# Designing an antibody against the DRBM domain of spermatid perinuclear RNA-binding protein

Our target is the DRBM domain of human spermatid perinuclear RNA-binding protein.

Target sequence: DLMNALMRLNQIRPGLQYKLLSQSGPVHAPVFTMSVDVDGTTYEASGPSKKTAKLHVAVKVLQAMGY

Starting Fv, with heavy chain (HC) and light chain (LC) each numbered sequentially: VH: EVQLVESGGGLVQPGGSLRLSCAASGFTFSQHNMNWVRQAPGKGLEWVGEIGDRANGGTTHYAESVKGRFTISRDDSKNSLYLQMNSLKTEDTAVYYCARDLLALVVTDDDDEDEKPWGQGTTVTVSS VL: DIVMTQTPLSLSVTPGQPASISCKSSQSLDGPFGADFLNWVLQKPGQSPQRLIYETKMRDSGVPDRFSGSGSGTDFTLKISRVEAEDVGVYYCMQALYPPTFGQGTKLEIK

Backbone model:
């Protein structure tokens, strides 16, 4: 579940540092791209808020780990 | 604590002008998009316009109902947002709110969402 | 302009009972992140408006989990699973995919 992805990843890998790669789009509808490095691999994803972009990144990481 | 305080409202005749101010504190003002939203007496909310943050270069957009008559500006050194209203009409009578990010932008640090992104409002009455 | 139409325009609800508010847009909010620019705002009596739900379904900080949002395309819904006295106020949906527009508001009262 997307809502739990950040919590799950933090339990597996505490202390991960998410990085803002870009912010684009119109003033009223911005798009954020966030990334994180895990075990030598960089994962990134976008969303309409930093929180949602981080959730999307966490989902990608969990999928790569086989969760 | 994030605070937004509007001022400058008052009574004005049709065709007149007013300038509203919004004083911001408790956050890094230059990193946030800002908006004006109004509410006519007994009516719902209406977006008035927006201005981008420093990274955006301060671009503005306006609702069609105010375009050409209203101008939004900001002074990041004073943590202040402004609304210049010209050629005022009776239908511009409303409480005017300033709002941070129009509820879409998360603050620059992680997941800090315990904020009040709207001010308390200032009343503009346009009447003969 | 995108018209956002709310139904009902008013609700009178017995405490503890559920409430549901519909919001329909005049154009689809489909597309990349499109529906993620659908928000719900609450204005309690005598107060300034406050964001309740963003990105269709994300609760803002401090919002109880009895509030939930859902929807896509042109149809969006805010639900309150058990209405409480502090929920009284006017609820607005708002889209920001296009230049922002609000629905007319739905006034929630306690029966």
């Amino acid at each position: 579940d997307l809502m739990n992805a950040l919590m799950r990843l933090n339990q597996i890998r505490p202390g991960l540092q998410y990085k803002l790669l870009s912010q684009s789009g119109p003033v009223h509808a911005p798009v954020f791209t966030m990334s994180v490095d895990v075990d030598g691999t960089t994962y990134e994803a976008s969303g309409p808020s930093k929180k949602t972009a981080k959730l999307h990144v966490a989902v990608k990481v969990l999928q790569a780990m086989g969760y | 604590e994030v605070q937004l305080v509007e001022s400058g409202g008052g009574l004005v005749q049709p065709g007149g002008s007013l300038r509203l101010s919004c004083a911001a504190s408790g956050f890094t003002f230059s990193q946030h998009n800002m908006n004006w939203v109004r509410q006519a007496p007994g009516k719902g909310l209406e977006w008035v316009g927006e201005i981008g943050d420093r990274a955006n270069g301060g671009t503005t957009h306006y609702a069609e109902s105010v375009k050409g008559r209203f101008t939004i500006s900001r002074d990041d050194s004073k943590n202040s947002l402004y609304l210049q209203m010209n050629s005022l009409k009776t239908e511009d009578t409303a409480v005017y709110y300033c709002a941070r990010d129009l509820l879409a932008l998360v603050v620059t640090d992680d997941d800090d969402e315990d904020e009040k992104p709207w001010g308390q409002g200032t009343t503009v009455t346009v009447s003969s | 302009d995108i018209v956002m139409t709310q139904t009902p325009l008013s609700l009178s609800v017995t405490p503890g009972q559920p409430a549901s508010i519909s919001c329909k847009s005049s154009q689809s909010l489909d597309g990349p992140f499109g529906a993620d620019f659908l928000n719900w705002v609450l204005q309690k009596p005598g107060q300034s408006p406050q964001r309740l739900i963003y990105e269709t379904k994300m609760r803002d900080s401090g919002v109880p989990d009895r509030f939930s949002g859902s929807g896509s395309g042109t149809d969006f819904t805010l639900k309150i699973s058990r209405v409480e006295a502090e929920d009284v106020g006017v609820y607005y949906c708002m889209q920001a995919l296009y230049p922002p527009t609000f629905g007319q508001g739905t006034k929630l009262e306690i029966k």

Every structure here, and every verdict on whether binding strengthens, weakens or holds, is computed rather than measured.

## The heavy-chain loops and their light-chain neighbors

We begin with HC V106W + D111E, and predicted binding is unchanged. Both mutations sit in CDR-H3, where one adds a large aromatic ring and the other lengthens an acid. Neither this variant nor the start can be placed reliably on the target, so we have no contacts to interpret, and we keep the start.

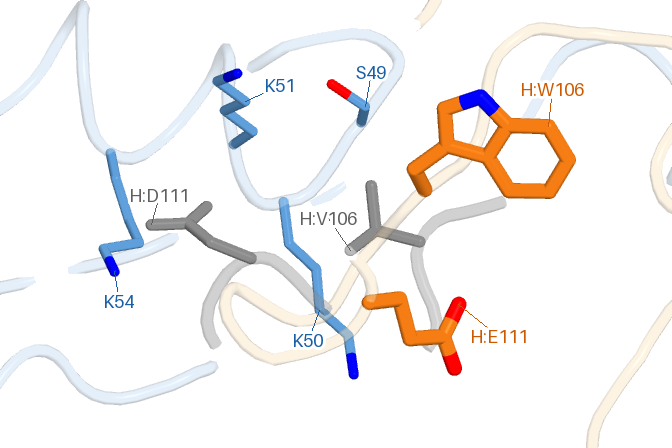
HC V106W + D111E is shown with target Ser49, Lys50, Lys51 and Lys54, with old side chains in gray, new ones in orange and target residues in blue. Throughout, dashed lines are the polar contacts of just the one model drawn; the description keeps to bonds found in a majority of the models.

Next comes HC N33Y + LC Y54E, for which predicted affinity probably falls. A small amide in CDR-H1 becomes aromatic, while a framework tyrosine becomes an acid. The binding mode is still uncertain, so contacts offer no explanation, and we leave both behind.

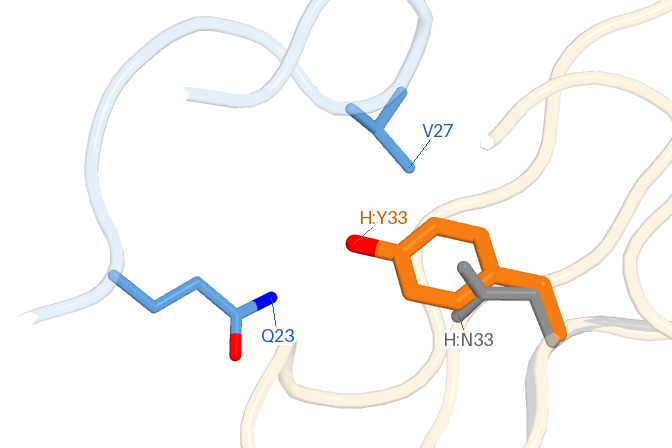
HC N33Y appears near target Gln23 and Val27, with the old binder superimposed on the new pose.

With HC E113D + LC P99T, the calculation sees little difference. We shorten a CDR-H3 acid and replace a rigid CDR-L3 proline, yet the antibody still has no dependable placement. The start remains the best design so far.

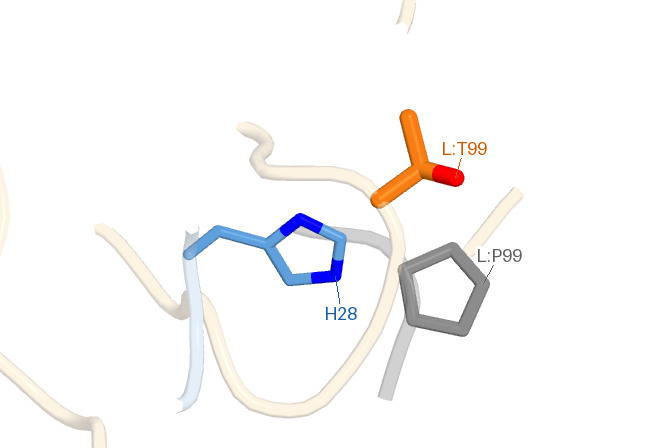
LC P99T is shown beside target His28.

## The light-chain loops and the middle of CDR-H3

Now consider HC A104G + LC F37Y. Predicted binding is improved, and we have a pose we can read. In CDR-L1, Tyr37 rests against target Ala29 and Pro48 and hydrogen-bonds to the backbone of target Pro30, something a phenylalanine side chain lacks the hydroxyl to do. HC Gly104 makes no lasting contact, though it may let CDR-H3 bend differently. We cannot divide the credit here, and both mutations go forward.

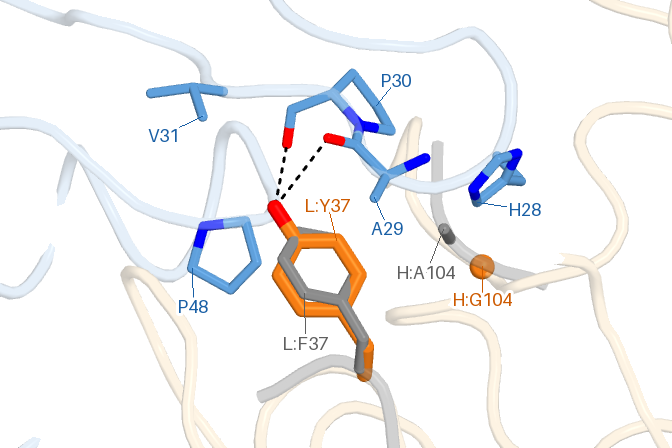
LC F37Y + HC A104G is shown with target His28, Ala29, Pro30, Val31 and Pro48.

On that background, LC M58L + Y98R is disfavored by the calculation. Beforehand, Met58 in CDR-L2 grazes target Met3 and Leu55, and Tyr98 in CDR-L3 grazes target His28. Afterward, the pose is uncertain again. Such light contacts hardly explain the loss or identify which mutation causes it, and we take neither.

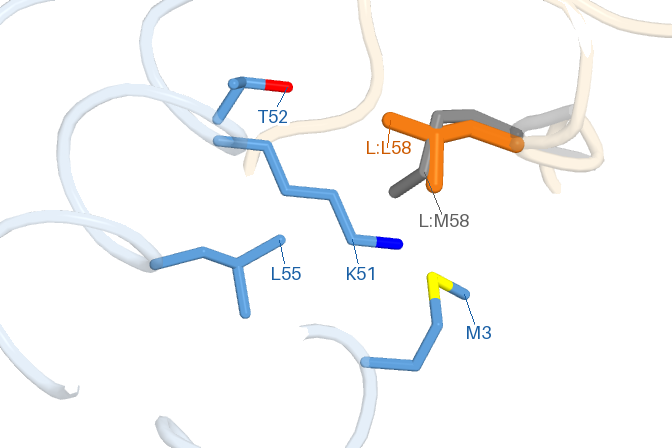
LC M58L is drawn with target Met3, Lys51, Thr52 and Leu55.

## Facing the target's lysines and His28

HC L105H + D109W leaves predicted affinity about level. HC Leu105 only skims target His28 and Pro48, whereas histidine lies against target Lys50. HC Asp109 has no regular partner, whereas tryptophan reaches target Leu6. Elsewhere, HC Val106 gains main-chain hydrogen bonds with target Lys50 and Lys51. But HC Asn33 loses its hydrogen bond to the target Val27 backbone, and HC Asp110 its salt bridge to target Lys54. Gains and losses may cancel, and the variant is set aside.

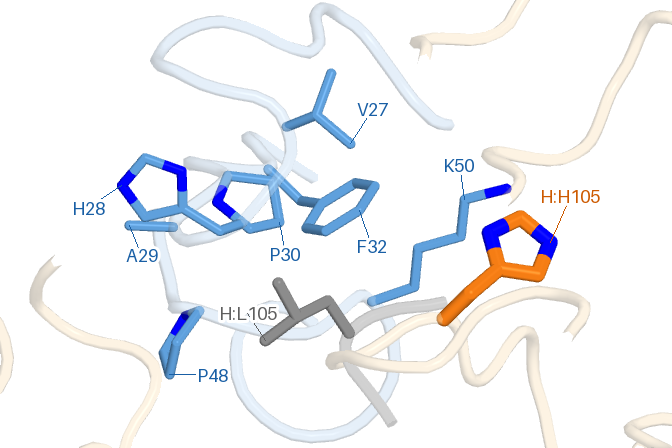
HC L105H is shown with target residues including His28, Phe32, Pro48 and Lys50.

What about HC D109E + LC P99H? It is computed to be neutral. The longer HC Glu109 forms a salt bridge with target Lys54, which the aspartate does not, but HC Asp110 gives up its own bridge to that lysine. One acid seems simply to replace another. LC His99 brushes target His28 just as proline does, and we keep neither mutation.

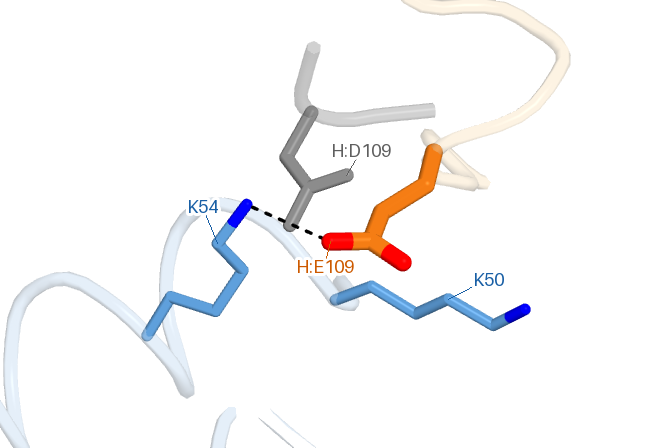
HC D109E appears with target Lys50 and Lys54.

For HC E50M + LC P99T, predicted binding is unchanged. Glu50 in CDR-H2 sits against target Val27 and His28, hydrogen-bonding to the histidine's backbone and side chain. Methionine preserves the packing without those bonds, and LC position 99 stays marginal. New packing elsewhere, including HC His61 against target His28, may compensate. The best design so far stands.

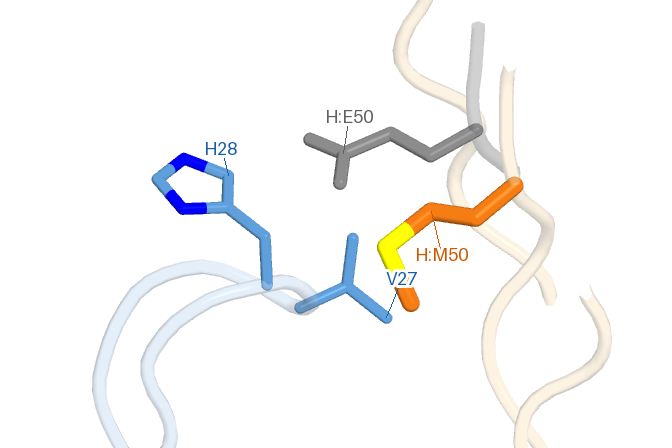
HC E50M is drawn beside target Val27 and His28.

HC V107D + LC Y98R is neither favored nor disfavored by the calculation. HC Val107 lies against target Ser49 and Lys51, while aspartate meets target Lys50 and pairs with Lys54, again as the HC Asp110 bridge disappears. LC Arg98 bonds through its backbone to target His28, which the tyrosine only grazes. So arginine is tolerated in this company, but we carry neither mutation forward.

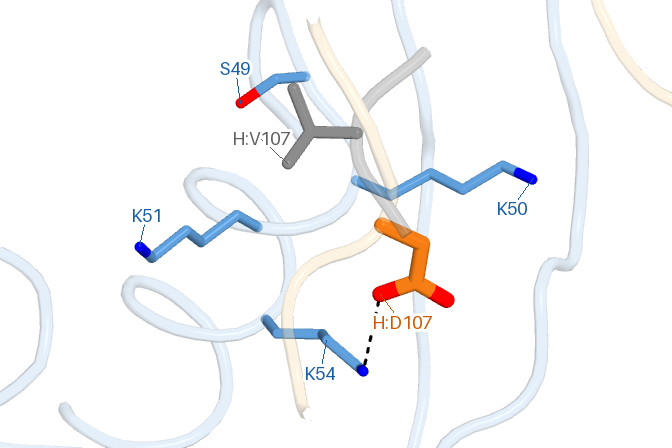
HC V107D is shown with target Ser49, Lys50, Lys51 and Lys54.

## Along the target's strands and adjoining loops

We turn to HC V106S + LC A35F, and predicted affinity rises. In CDR-L1, Ala35 has no consistent contact, but phenylalanine spreads across target Val31, Ser46, Gly47 and Pro48. A flat ring plausibly suits this patch, where glycine leaves the backbone accessible. HC Ser106 also settles against target Phe32, which valine scarcely reaches. Either mutation could be responsible. We adopt both, although HC Asn33 loses its bond to target Val27 and LC Phe33 loses its packing against target Ser46.

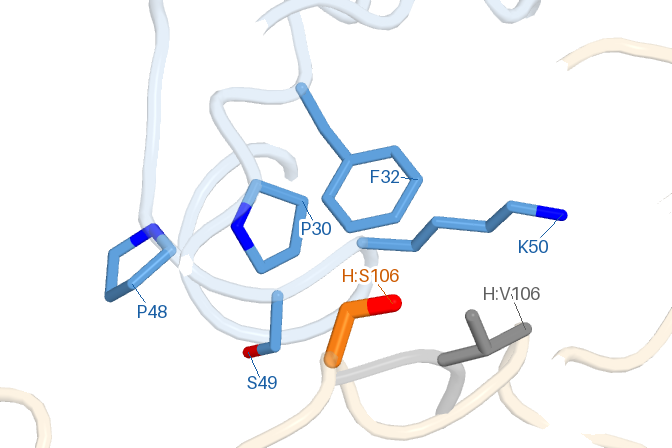
HC V106S appears with target Pro30, Phe32, Pro48, Ser49 and Lys50.

With HC L105S + V107D, predicted binding holds steady. HC Leu105 now skims target His28 and Pro30, and serine makes similarly faint contacts over a wider patch. At HC position 107, a slight touch on target Lys50 gives way to nothing persistent. Other CDR-H3 residues gain packing against target Lys50 and Lys51, while LC Glu55 loses its hydrogen bond to target Ser49. This looks like an even trade, and we pass on it.

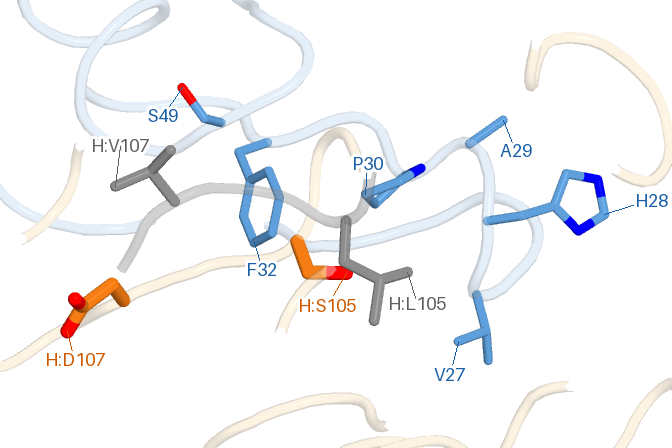
HC L105S + V107D is drawn with target Val27 through Pro30, Phe32 and Ser49.

HC L105A + LC A96T + LC P99L is computed to be favorable. In CDR-L3, Ala96 uses its own backbone to hydrogen-bond with target His28, whereas threonine bonds to the histidine's backbone and retains the packing. HC Ala105 only grazes target Pro30, and LC Leu99 remains at the fringe of target His28. The threonine hydroxyl is a tempting explanation, but no variant isolates it. All three join the best design so far.

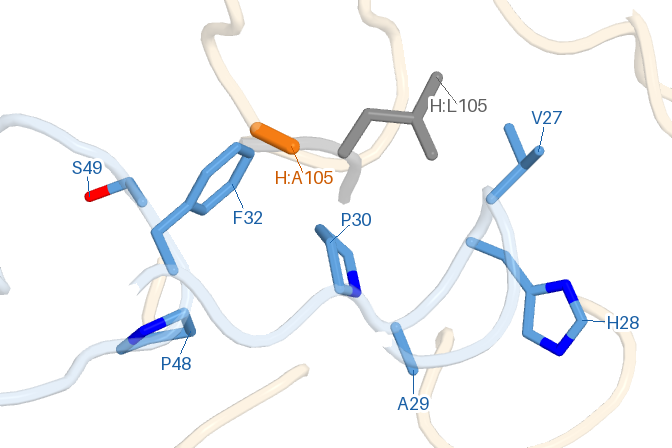
HC L105A is shown with target Val27 through Pro30, Phe32, Pro48 and Ser49.

## Around target Pro48 and the His28 loop

Take HC T59F + LC E55M, where predicted binding is reduced. Position 59 in CDR-H2 hardly reaches target Val27 with either side chain. Glu55 in CDR-L2, however, hydrogen-bonds to target Ser49 and Thr52, and methionine keeps only the packing against target Pro48. The pose shifts, bringing new HC contacts with target Gln23 while LC Phe35 leaves target Val31, Ser46 and Gly47. The glutamate may therefore help position the light chain. We discard the pair.

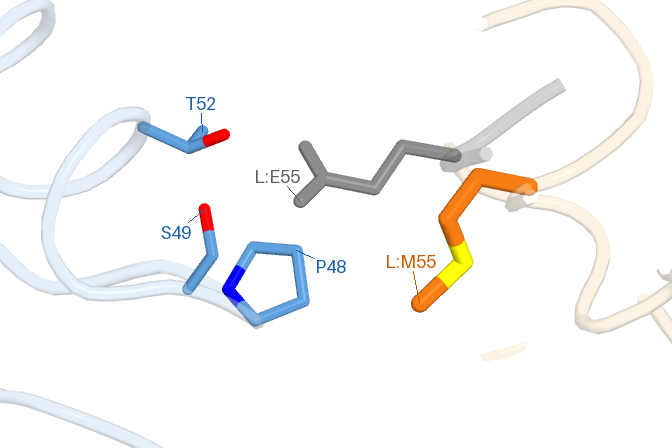
LC E55M appears with target Pro48, Ser49 and Thr52.

Under LC Y98Q + L99Q, predicted affinity falls. Both positions touch target His28 only lightly, before and after, so their direct contacts do not explain it. Farther away, despite some HC gains, LC Tyr37 loses its bond to target Pro30, LC Phe35 leaves target Val31, and HC Val107 loses its backbone bond to target Lys50. Perhaps this stretch of CDR-L3 supports the neighboring loops. We retain tyrosine and leucine.

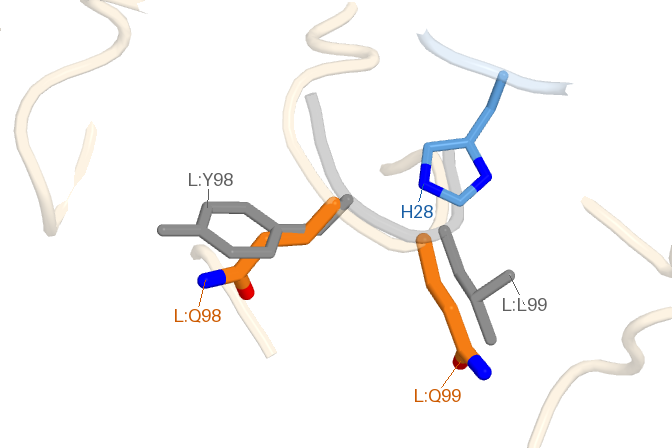
LC Y98Q + L99Q is drawn beside target His28.

HC D109Y + HC D111E + LC Y37F is computed to be unfavorable. In the best design so far, HC Asp109 and Asp111 form salt bridges with target Lys50 and Lys54, respectively. Neither replacement holds a stable contact, even though glutamate keeps the charge, and HC Val107 loses its bond to target Lys50. LC Phe37 still rests on target Ala29 and Pro48 but no longer bonds to the Pro30 backbone. Any of these polar losses could contribute, and we keep none of the mutations.

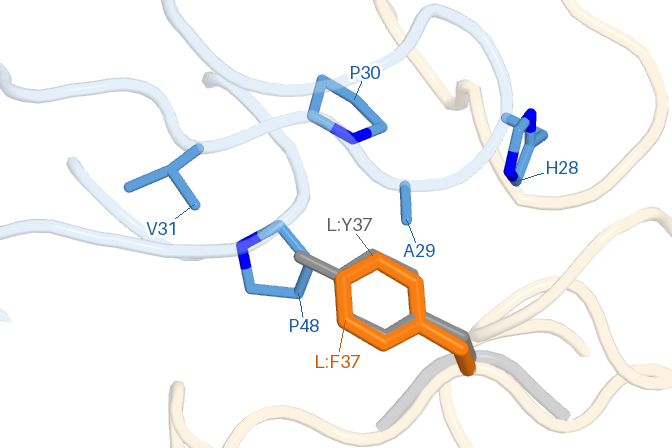
LC Y37F is shown with target His28, Ala29, Pro30, Val31 and Pro48.

## The interface as a whole

Our best design overall carries HC A104G + L105A + V106S and LC A35F + F37Y + A96T + P99L. Its predicted binding is far better than that of the start, with moderate confidence in the modelled interface.

Final sequence: VH: EVQLVESGGGLVQPGGSLRLSCAASGFTFSQHNMNWVRQAPGKGLEWVGEIGDRANGGTTHYAESVKGRFTISRDDSKNSLYLQMNSLKTEDTAVYYCARDLLGASVTDDDDEDEKPWGQGTTVTVSS VL: DIVMTQTPLSLSVTPGQPASISCKSSQSLDGPFGFDYLNWVLQKPGQSPQRLIYETKMRDSGVPDRFSGSGSGTDFTLKISRVEAEDVGVYYCMQTLYLPTFGQGTKLEIK

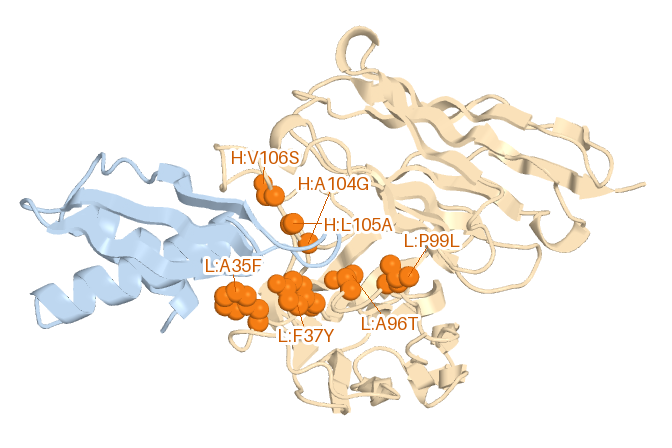
The whole final complex shows the target in pale blue and the binder in pale orange, with side chains that differ from the start as orange spheres.

So what does this target want? The predictions favor aromatic rings in CDR-L1: Phe35 over the target patch of Val31 and Ser46 through Pro48, Phe33 beside target Val31, and Tyr37 offering a hydroxyl to the target Pro30 backbone. In CDR-L2, they favor a hydrogen-bond acceptor, Glu55, facing target Ser49 and Thr52, with Met58 against target Met3.

Target His28 is held by a mix of polar and nonpolar groups. LC Thr96 and HC Glu50 supply hydrogen bonds, while HC Leu103 and LC Pro100 supply packing, although methionine at HC position 50 is tolerated in one pairing.

In CDR-H3, the favored design has small residues at positions 104 to 106, Val107 against target Phe32, and Asp109, Asp111 and Asp114 meeting target Lys50, Lys54 and Lys51, respectively. Variants adding tryptophan or another acid to this loop bring no predicted gain.

The calculations argue against combinations that remove the polar groups of LC Tyr37 or Glu55, disturb those aspartates, or put glutamine at both LC positions 98 and 99. Because the mutations come in groups, each of these preferences is an inference, and every new contact needs weighing against what is lost elsewhere.